# Mutating a minibinder against a DUF302 domain-containing protein

The starting design was a 63-residue, three-helix minibinder, and its target was a DUF302 domain-containing protein from unclassified Actinomycetota. All structures and binding outcomes described here were computed, not measured.

Target sequence: MRMGELSVILDQPLEKAEASVRHALKEQGFGVLTEIDVAQVFKDKLDVTRRPLKILGACNPVMANEAISRDIDVALVLPCNVVLDAVSDTQTVVSIADPMTIMPGADLSDLVDQAKKRLAAVVETLAKPGPTVEPGLVD

Starting design: SNEESEEERVKELEEEFERVMEEAEKTGDKSLLAEFAKEMQRNQDIVGAPMLTAFAKFVLAFP

Predicted starting complex, target first:
């Protein structure tokens, strides 16, 4: 999978990666509003089997409400997509939509900068090994 | 170079995506979508999140 700016590779299968992503988003004030299980959709609609892939729609409600109050058309491009692609049994690529790309208006630039900083912090959290995990406790 | 070949593969895959969507809408033939899904899997090294998202949402909405 090609990787964008707000992307990270997790050494986790998709289920564990999703739990990590949801936790990191919540720490930065983002809730998950929508979910598409793409592998299930392909199986149900097309009878095609593919490796696990999930698309989450993430939103910080305080920032979103302020952005929509300034420009109602922001509602057309939210929530932000977060893509989890299990590229192997042990690795998941997480990709987050860049808010600068989806909300390019100059009158929104302060909110876009804040959102990008928080989403970059999500990526940084996901890139870290757990600080409480000791070598003898992880197999 | 390898970068130029990858760009050509991406462009070809994007053009096929557009053609497949148009034909599937005209005919109602889901087998076209199934074949393209398999093509993306065979080319997963060059498929990015935007194409995956767009295709998945198209399939989800397809009657």
């Amino acid at each position: 999978m090609r990787m964008g700016e707000l992307s990270v590779i997790l050494d986790q299968p998709l289920e564990k990666a999703e739990a990590s992503v949801r936790h990191a988003l919540k720490e930065q004030g983002f809730g998950v509003l929508t979910e598409i299980d793409v592998a299930q959709v392909f199986k149900d609609k097309l009878d095609v089997t593919r490796r696990p892939l999930k698309i989450l729609g993430a939103c910080n409600p305080v920032m979103a409400n302020e952005a929509i109050s300034r420009d109602i058309d922001v509602a057309l491009v939210l929530p932000c997509n977060v893509v989890l692609d299990a590229v192997s049994d042990t690795q998941t690529v997480v990709s987050i939509a860049d808010p600068m790309t989806i909300m390019p208006g100059a009158d929104l630039s302060d909110l876009v900068d804040q959102a990008k900083k928080r989403l970059a912090a999500v990526v940084e959290t996901l890139a870290k090994p757990g600080p409480t995990v000791e070598p003898g406790l992880v197999d | 170079s390898n970068e130029e070949s990858e760009e050509e593969r991406v462009k070809e895959l994007e053009e096929e995506f557009e053609r497949v969507m148009e034909e599937a809408e005209k005919t109602g033939d889901k087998s076209l979508l199934a074949e393209f899904a398999k093509e993306m899997q065979r080319n997963q090294d060059i498929v990015g999140a935007p194409m995956l998202t767009a295709f998945a949402k198209f399939v989800l909405a397809f009657p």

The binder met the target mainly through helices 2 and 3. Along helix 2, L33, A37, K38 and Q41 rested against the target's L46, F42, V48 and R50, respectively. The backbones of binder Q44 and V47 then hydrogen-bonded to those of target M1 and R2. Helix 3 covered a largely hydrophobic surface that ran from the target's strand residues I36, L53, I55 and V83 to its helical V38, V41, F42 and L46. Each mutant was made from the running best, initially this design, and compared with it.

## 1. G48Q

G48Q was expected to leave the complex about as stable as before. The binder's loop glycine had only grazed target M1 and R2, and glutamine merely grazed R2. Nearby contacts, including the backbone hydrogen bond from binder V47 to target R2, disappeared without evident cost. The mutation was not kept.

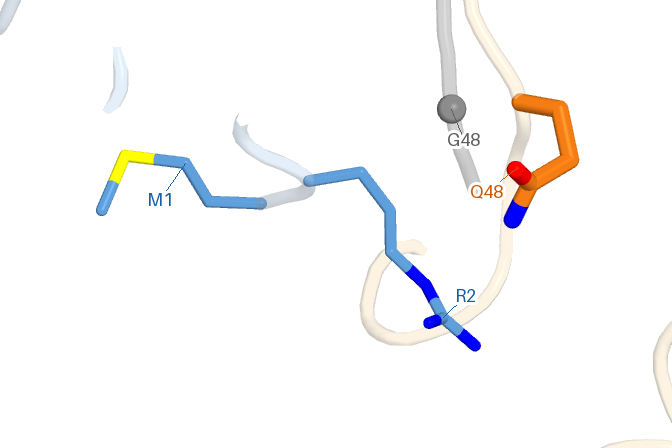
G48Q beside target M1 and R2, with the old residue in gray, the new one in orange and target residues in blue. Each close-up shows one of several predicted models, with close polar atoms joined by dashes; the description keeps to bonds found in a majority of the models.

## 2. Q44S

With the running best as the baseline, Q44S raised predicted affinity. Serine, late in helix 2, preserved the backbone hydrogen bond to target M1 but gave up glutamine's hydrogen bond to target R51, and binder Q41 came away from target R50. These losses did not explain the gain, although a short side chain may have been easier to accommodate here. The mutant became the running best.

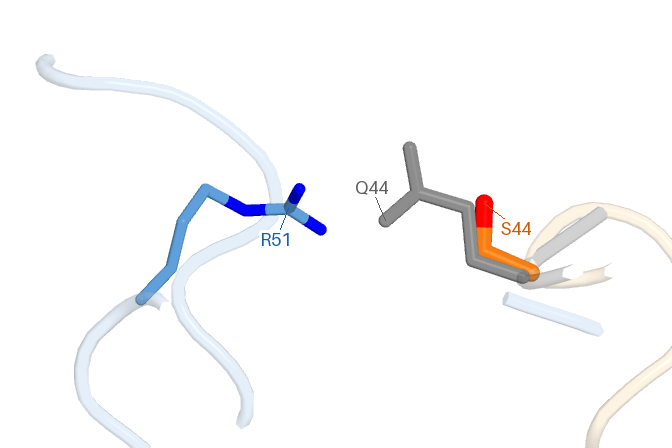
Q44S shown with target R51.

## 3. E3L

With E3L in place, the target was predicted to be engaged less well than by the running best. Neither residue at this helix 1 position made lasting contact with the target. Elsewhere, binder M40 and F55 gained packing against target F42 and L46, while target R2 lost its salt bridge to binder E6 and its backbone bond to binder V47, and binder L52 left target M1. The effect was presumably indirect, and the mutation was dropped.

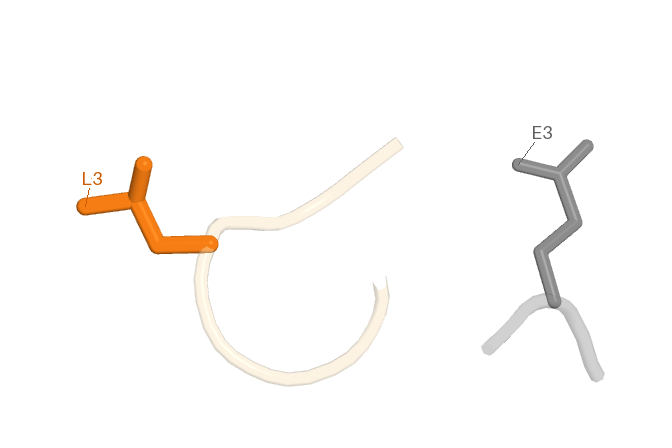
E3L, with the old binder laid onto the new pose and no target residue near enough to draw.

## 4. K11R and D45H

The computed outcome of K11R with D45H was an improvement in engagement. Position 11 in helix 1 remained without steady target contact, and histidine in helix 2 brushed target R2 as lightly as aspartate had. Binder K38 and Q41 settled against target V48 and R50, although the salt bridge from binder E6 to target R2 was lost. Helix 2 may have seated better, but neither mutation could be credited alone. Both were carried forward.

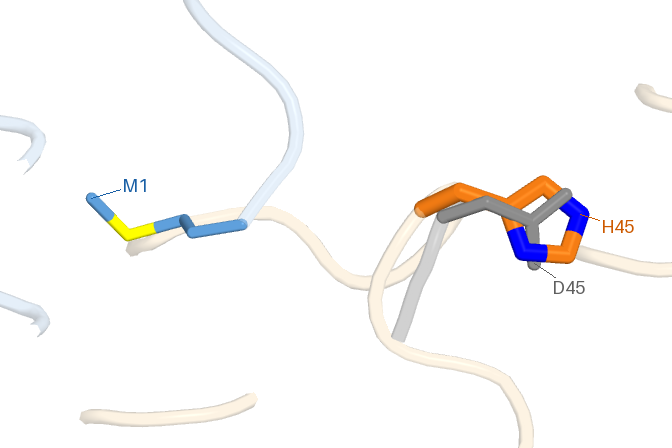
D45H shown with target M1.

## 5. Q41E and G48S

Together, Q41E and G48S raised the binder's modelled affinity. Glutamate in helix 2 retained glutamine's packing against target R50 and also lay against target R51, forming a salt bridge with its side chain and a hydrogen bond to its backbone. Serine in the loop, like glycine, only skimmed target M1 and R2. Binder S44 gained a backbone bond to target R2, while binder K57 and L60 lost contact with target N81 and I36, respectively.

A carboxylate beside the target's arginines was the likeliest source of the gain, though Q41E was never tested alone. The double mutant became the running best.

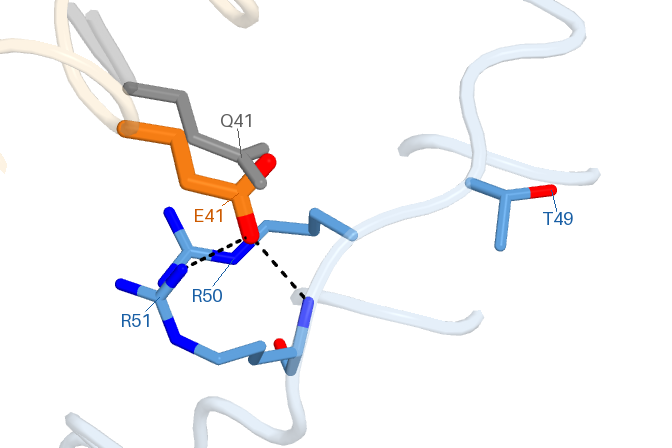
Q41E shown with target T49, R50 and R51.

## 6. V47Y and L52F

V47Y with L52F was expected to weaken the complex. Tyrosine in the loop kept valine's backbone bond to target R2, and phenylalanine in helix 3 met target M1 and L53 just as leucine had. Binder E41 and S44 gained hydrogen bonds to target R51, and S44 exchanged its backbone bond with target R2 for further bonding to target M1. The rings found no new partners and may have crowded this corner, but the contacts gave no clear cause. Neither was kept.

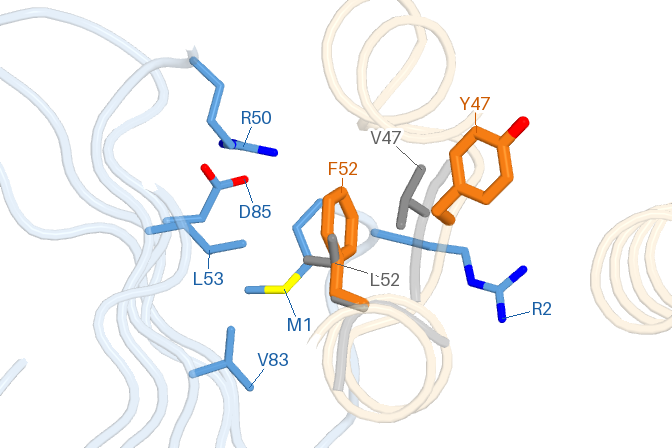
V47Y and L52F among target M1, R2, R50, L53, V83 and D85.

## 7. A34F

Relative to the running best, A34F lowered predicted affinity sharply. Alanine in helix 2 had scarcely reached target L46 and V48. Phenylalanine did pack against V48, but binder K30, K38 and E41 lost their packing against target L46, V48 and R50. The ring probably acted as a wedge, making a local contact at the expense of the fit along the helix. Alanine was retained.

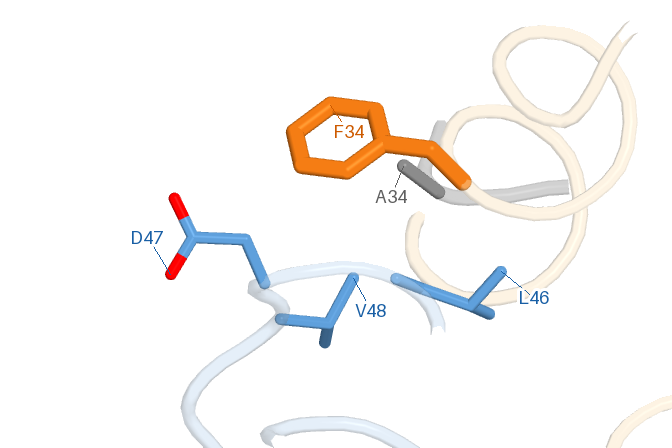
A34F shown with target L46, D47 and V48.

## 8. L33F and F55I

With L33F and F55I in place, modelled engagement was far worse than for the running best. L33 in helix 2 had rested on target L46, and F55 in helix 3 on target F42. The mutant could not be placed reliably on the target, so its contacts were unknown. Both mutations preserved hydrophobicity, which suggested that shape mattered at one or both sites. The pair was discarded.

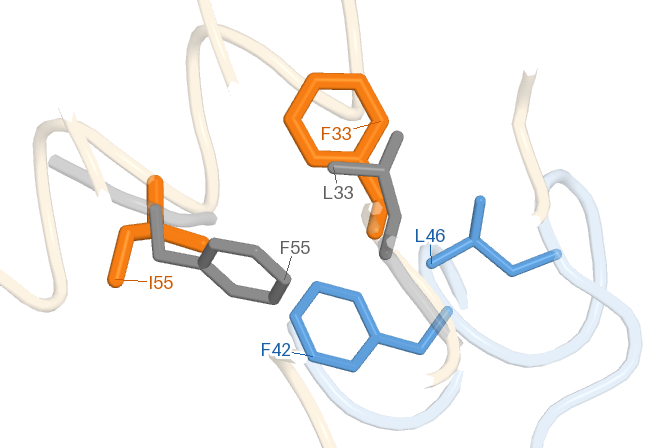
L33F and F55I shown with target F42 and L46.

## 9. E6G

The predicted outcome of E6G was essentially no change in engagement. By this stage the helix 1 glutamate had no steady partner on the target, and glycine had none either, so there was probably little to lose. Binder L60 regained target I36, while binder S44 lost its backbone bond to target R2 and binder A49 left target V83. The running best stood.

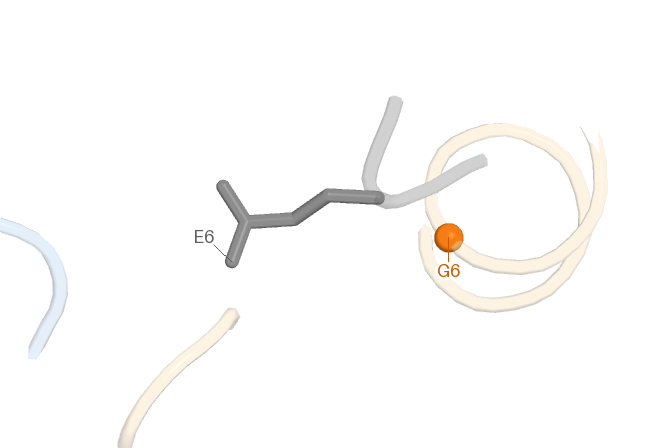
E6G, with the old binder overlaid on the new pose and no target residue within drawing range.

## 10. V10W and E41D

Combining V10W with E41D lowered the binder's computed affinity. Tryptophan in helix 1, like valine, only grazed target R2. Aspartate in helix 2 hardly reached target R50 and made none of glutamate's interactions with target R51. Binder K30 also left target L46, and binder S44 lost its backbone bond to target R2.

Aspartate carries the same charge on a shorter side chain, so reach appeared to matter, although a cost from tryptophan could not be excluded. Neither mutation was kept.

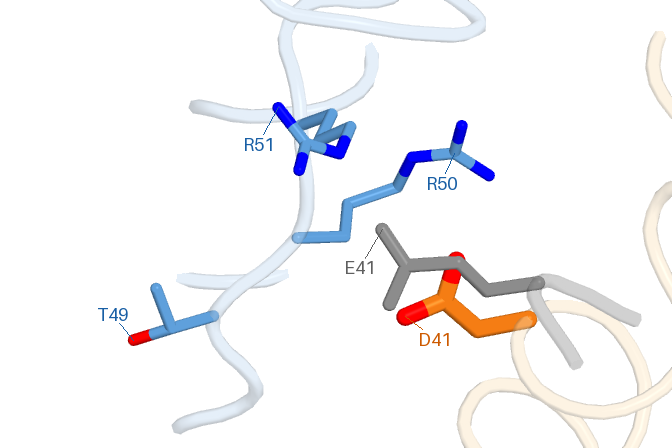
E41D shown with target T49, R50 and R51.

## 11. S44L and I46E

S44L with I46E was expected to loosen the complex. At the end of helix 2, leucine kept serine's backbone bond to target M1 but not the one to target R2. Glutamate, like isoleucine, only brushed R2 and formed no salt bridge, and binder A49 left target V83. The result fitted the earlier suggestion that position 44 suited a small residue, though I46E may have contributed. Both mutations were dropped.

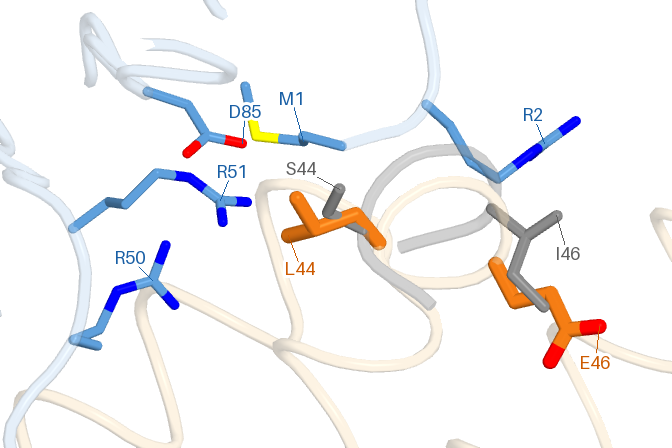
S44L and I46E among target M1, R2, R50, R51 and D85.

## 12. T53V

Against the running best, T53V raised predicted affinity. Threonine in helix 3 had lain against target I55, and valine lay against both I55 and target N81. Binder L60 recovered target I36, while binder A49 left target V83. Valine has nearly the shape of threonine, with a methyl in place of the hydroxyl, so it probably spared the cost of burying a polar group against a hydrophobic strand residue. The mutant became the running best.

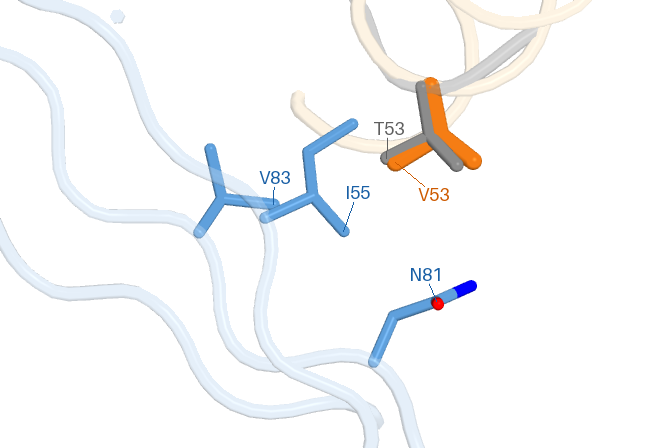
T53V shown with target I55, N81 and V83.

## 13. E3L and K57R

With E3L and K57R in place, the target was predicted to be engaged about as well as by the running best. Binder position 3 again had no lasting target contact. In helix 3, arginine replaced lysine's packing against target I36 with a hydrogen bond to target N81, and binder L60 also left I36. The contacts did not explain why the earlier penalty of E3L was not seen here. Neither mutation was carried forward.

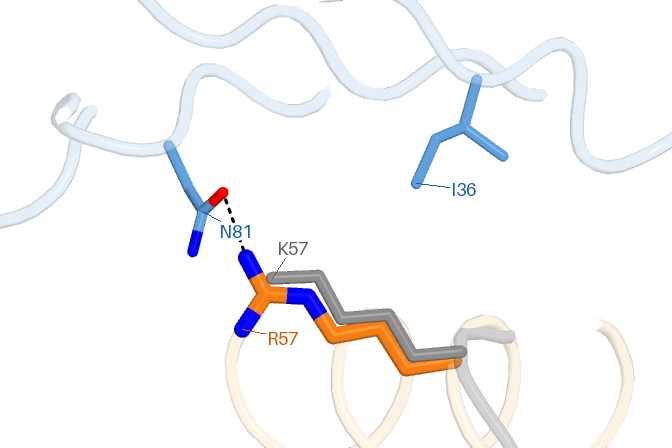
K57R shown with target I36 and N81.

## 14. E7R

The computed outcome of E7R was no appreciable change. Neither glutamate nor arginine at this helix 1 site held a contact with the target, which probably explained why a full charge reversal was tolerated. The running best was unchanged.

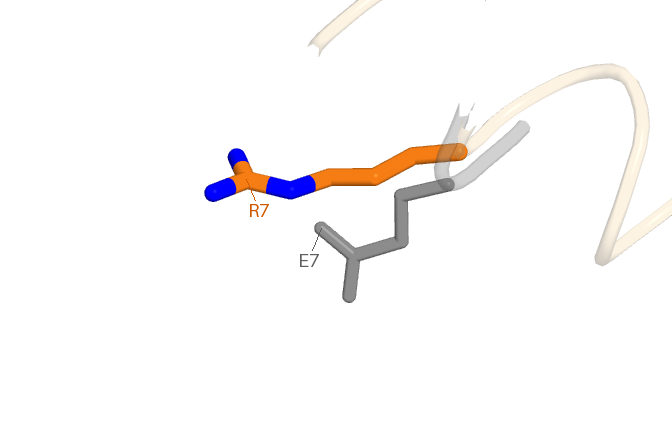
E7R, with no target residue close enough to be shown.

## 15. L33E

L33E reduced the binder's modelled affinity. Glutamate in helix 2 still lay against target L46, as leucine had, so the contact persisted while its chemistry changed. A carboxylate beside a hydrocarbon side chain gives up some hydration without gaining a polar partner, a plausible reason for the loss. Leucine was retained.

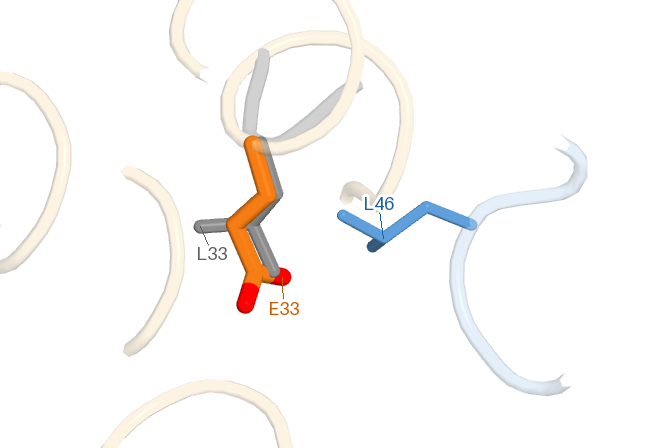
L33E shown with target L46.

## 16. L52T

L52T was expected to leave the strength of the complex about the same. Leucine in helix 3 had spanned target M1 and L53, whereas the shorter threonine reached only L53. Packing against M1 from this position therefore seemed dispensable. The mutation was not adopted.

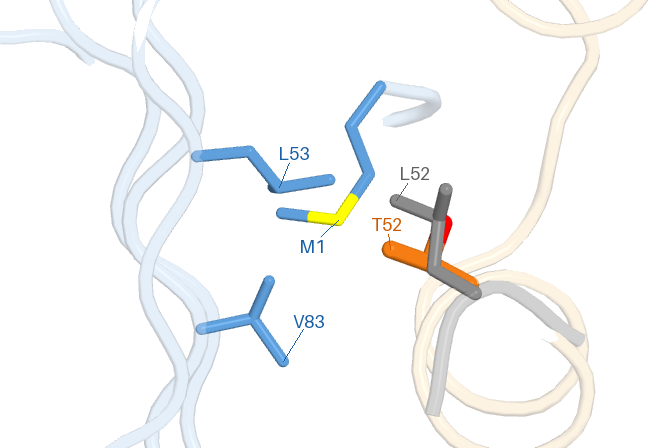
L52T shown with target M1, L53 and V83.

## 17. K57R

With the running best as the baseline, K57R alone kept predicted affinity roughly level. Arginine in helix 3 again hydrogen-bonded to target N81 in place of lysine's packing against target I36. The polar contact apparently made up for the nonpolar one without surpassing it, and lysine stayed.

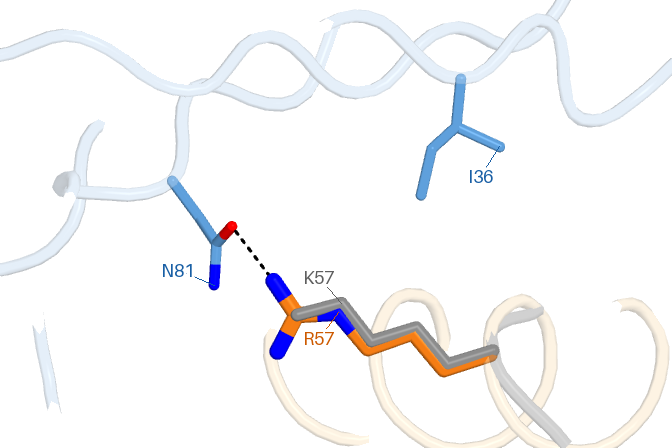
The single mutation K57R beside target I36 and N81.

## The final design and what the target favored

The best design overall was mutant 12, which carried K11R, Q41E, Q44S, D45H, G48S and T53V. It was predicted to bind far better than the starting design, and its interface was modelled with confidence.

Final design: SNEESEEERVRELEEEFERVMEEAEKTGDKSLLAEFAKEMERNSHIVSAPMLVAFAKFVLAFP

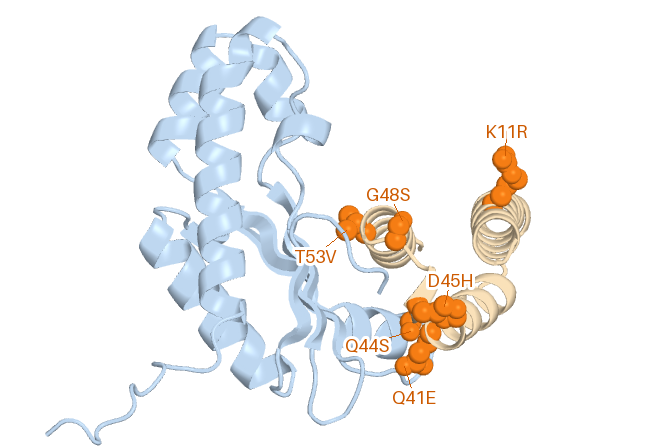
The whole final complex, with the target in pale blue, the binder in pale orange and side chains that differ from the start as orange spheres.

The predictions favored a closely fitted hydrophobic face. Binder L33, A37, F55 and V59 covered the target helix around F42 and L46, while binder V53 met target I55 and N81, and binder L60 met target I36 and V41. Position 33 did best with leucine, and position 53 did better with valine than threonine. There was more latitude at position 52, which accepted threonine, and at position 57, which accepted lysine or arginine.

At the polar edge, the favored designs had glutamate at binder position 41, long enough to pair with target R51, and a small serine at position 44. The backbones of binder S44 and V47 held target M1 and R2. Helix 1 offered little direct contact, though mutations there were not always harmless.

The predictions argued against a negative charge at binder position 33 and strongly against bulk at position 34. With the caveat that these mutations came in pairs, they also disfavored shortening E41, enlarging S44, placing aromatic rings at 47 and 52, and especially reshaping L33 and F55 together.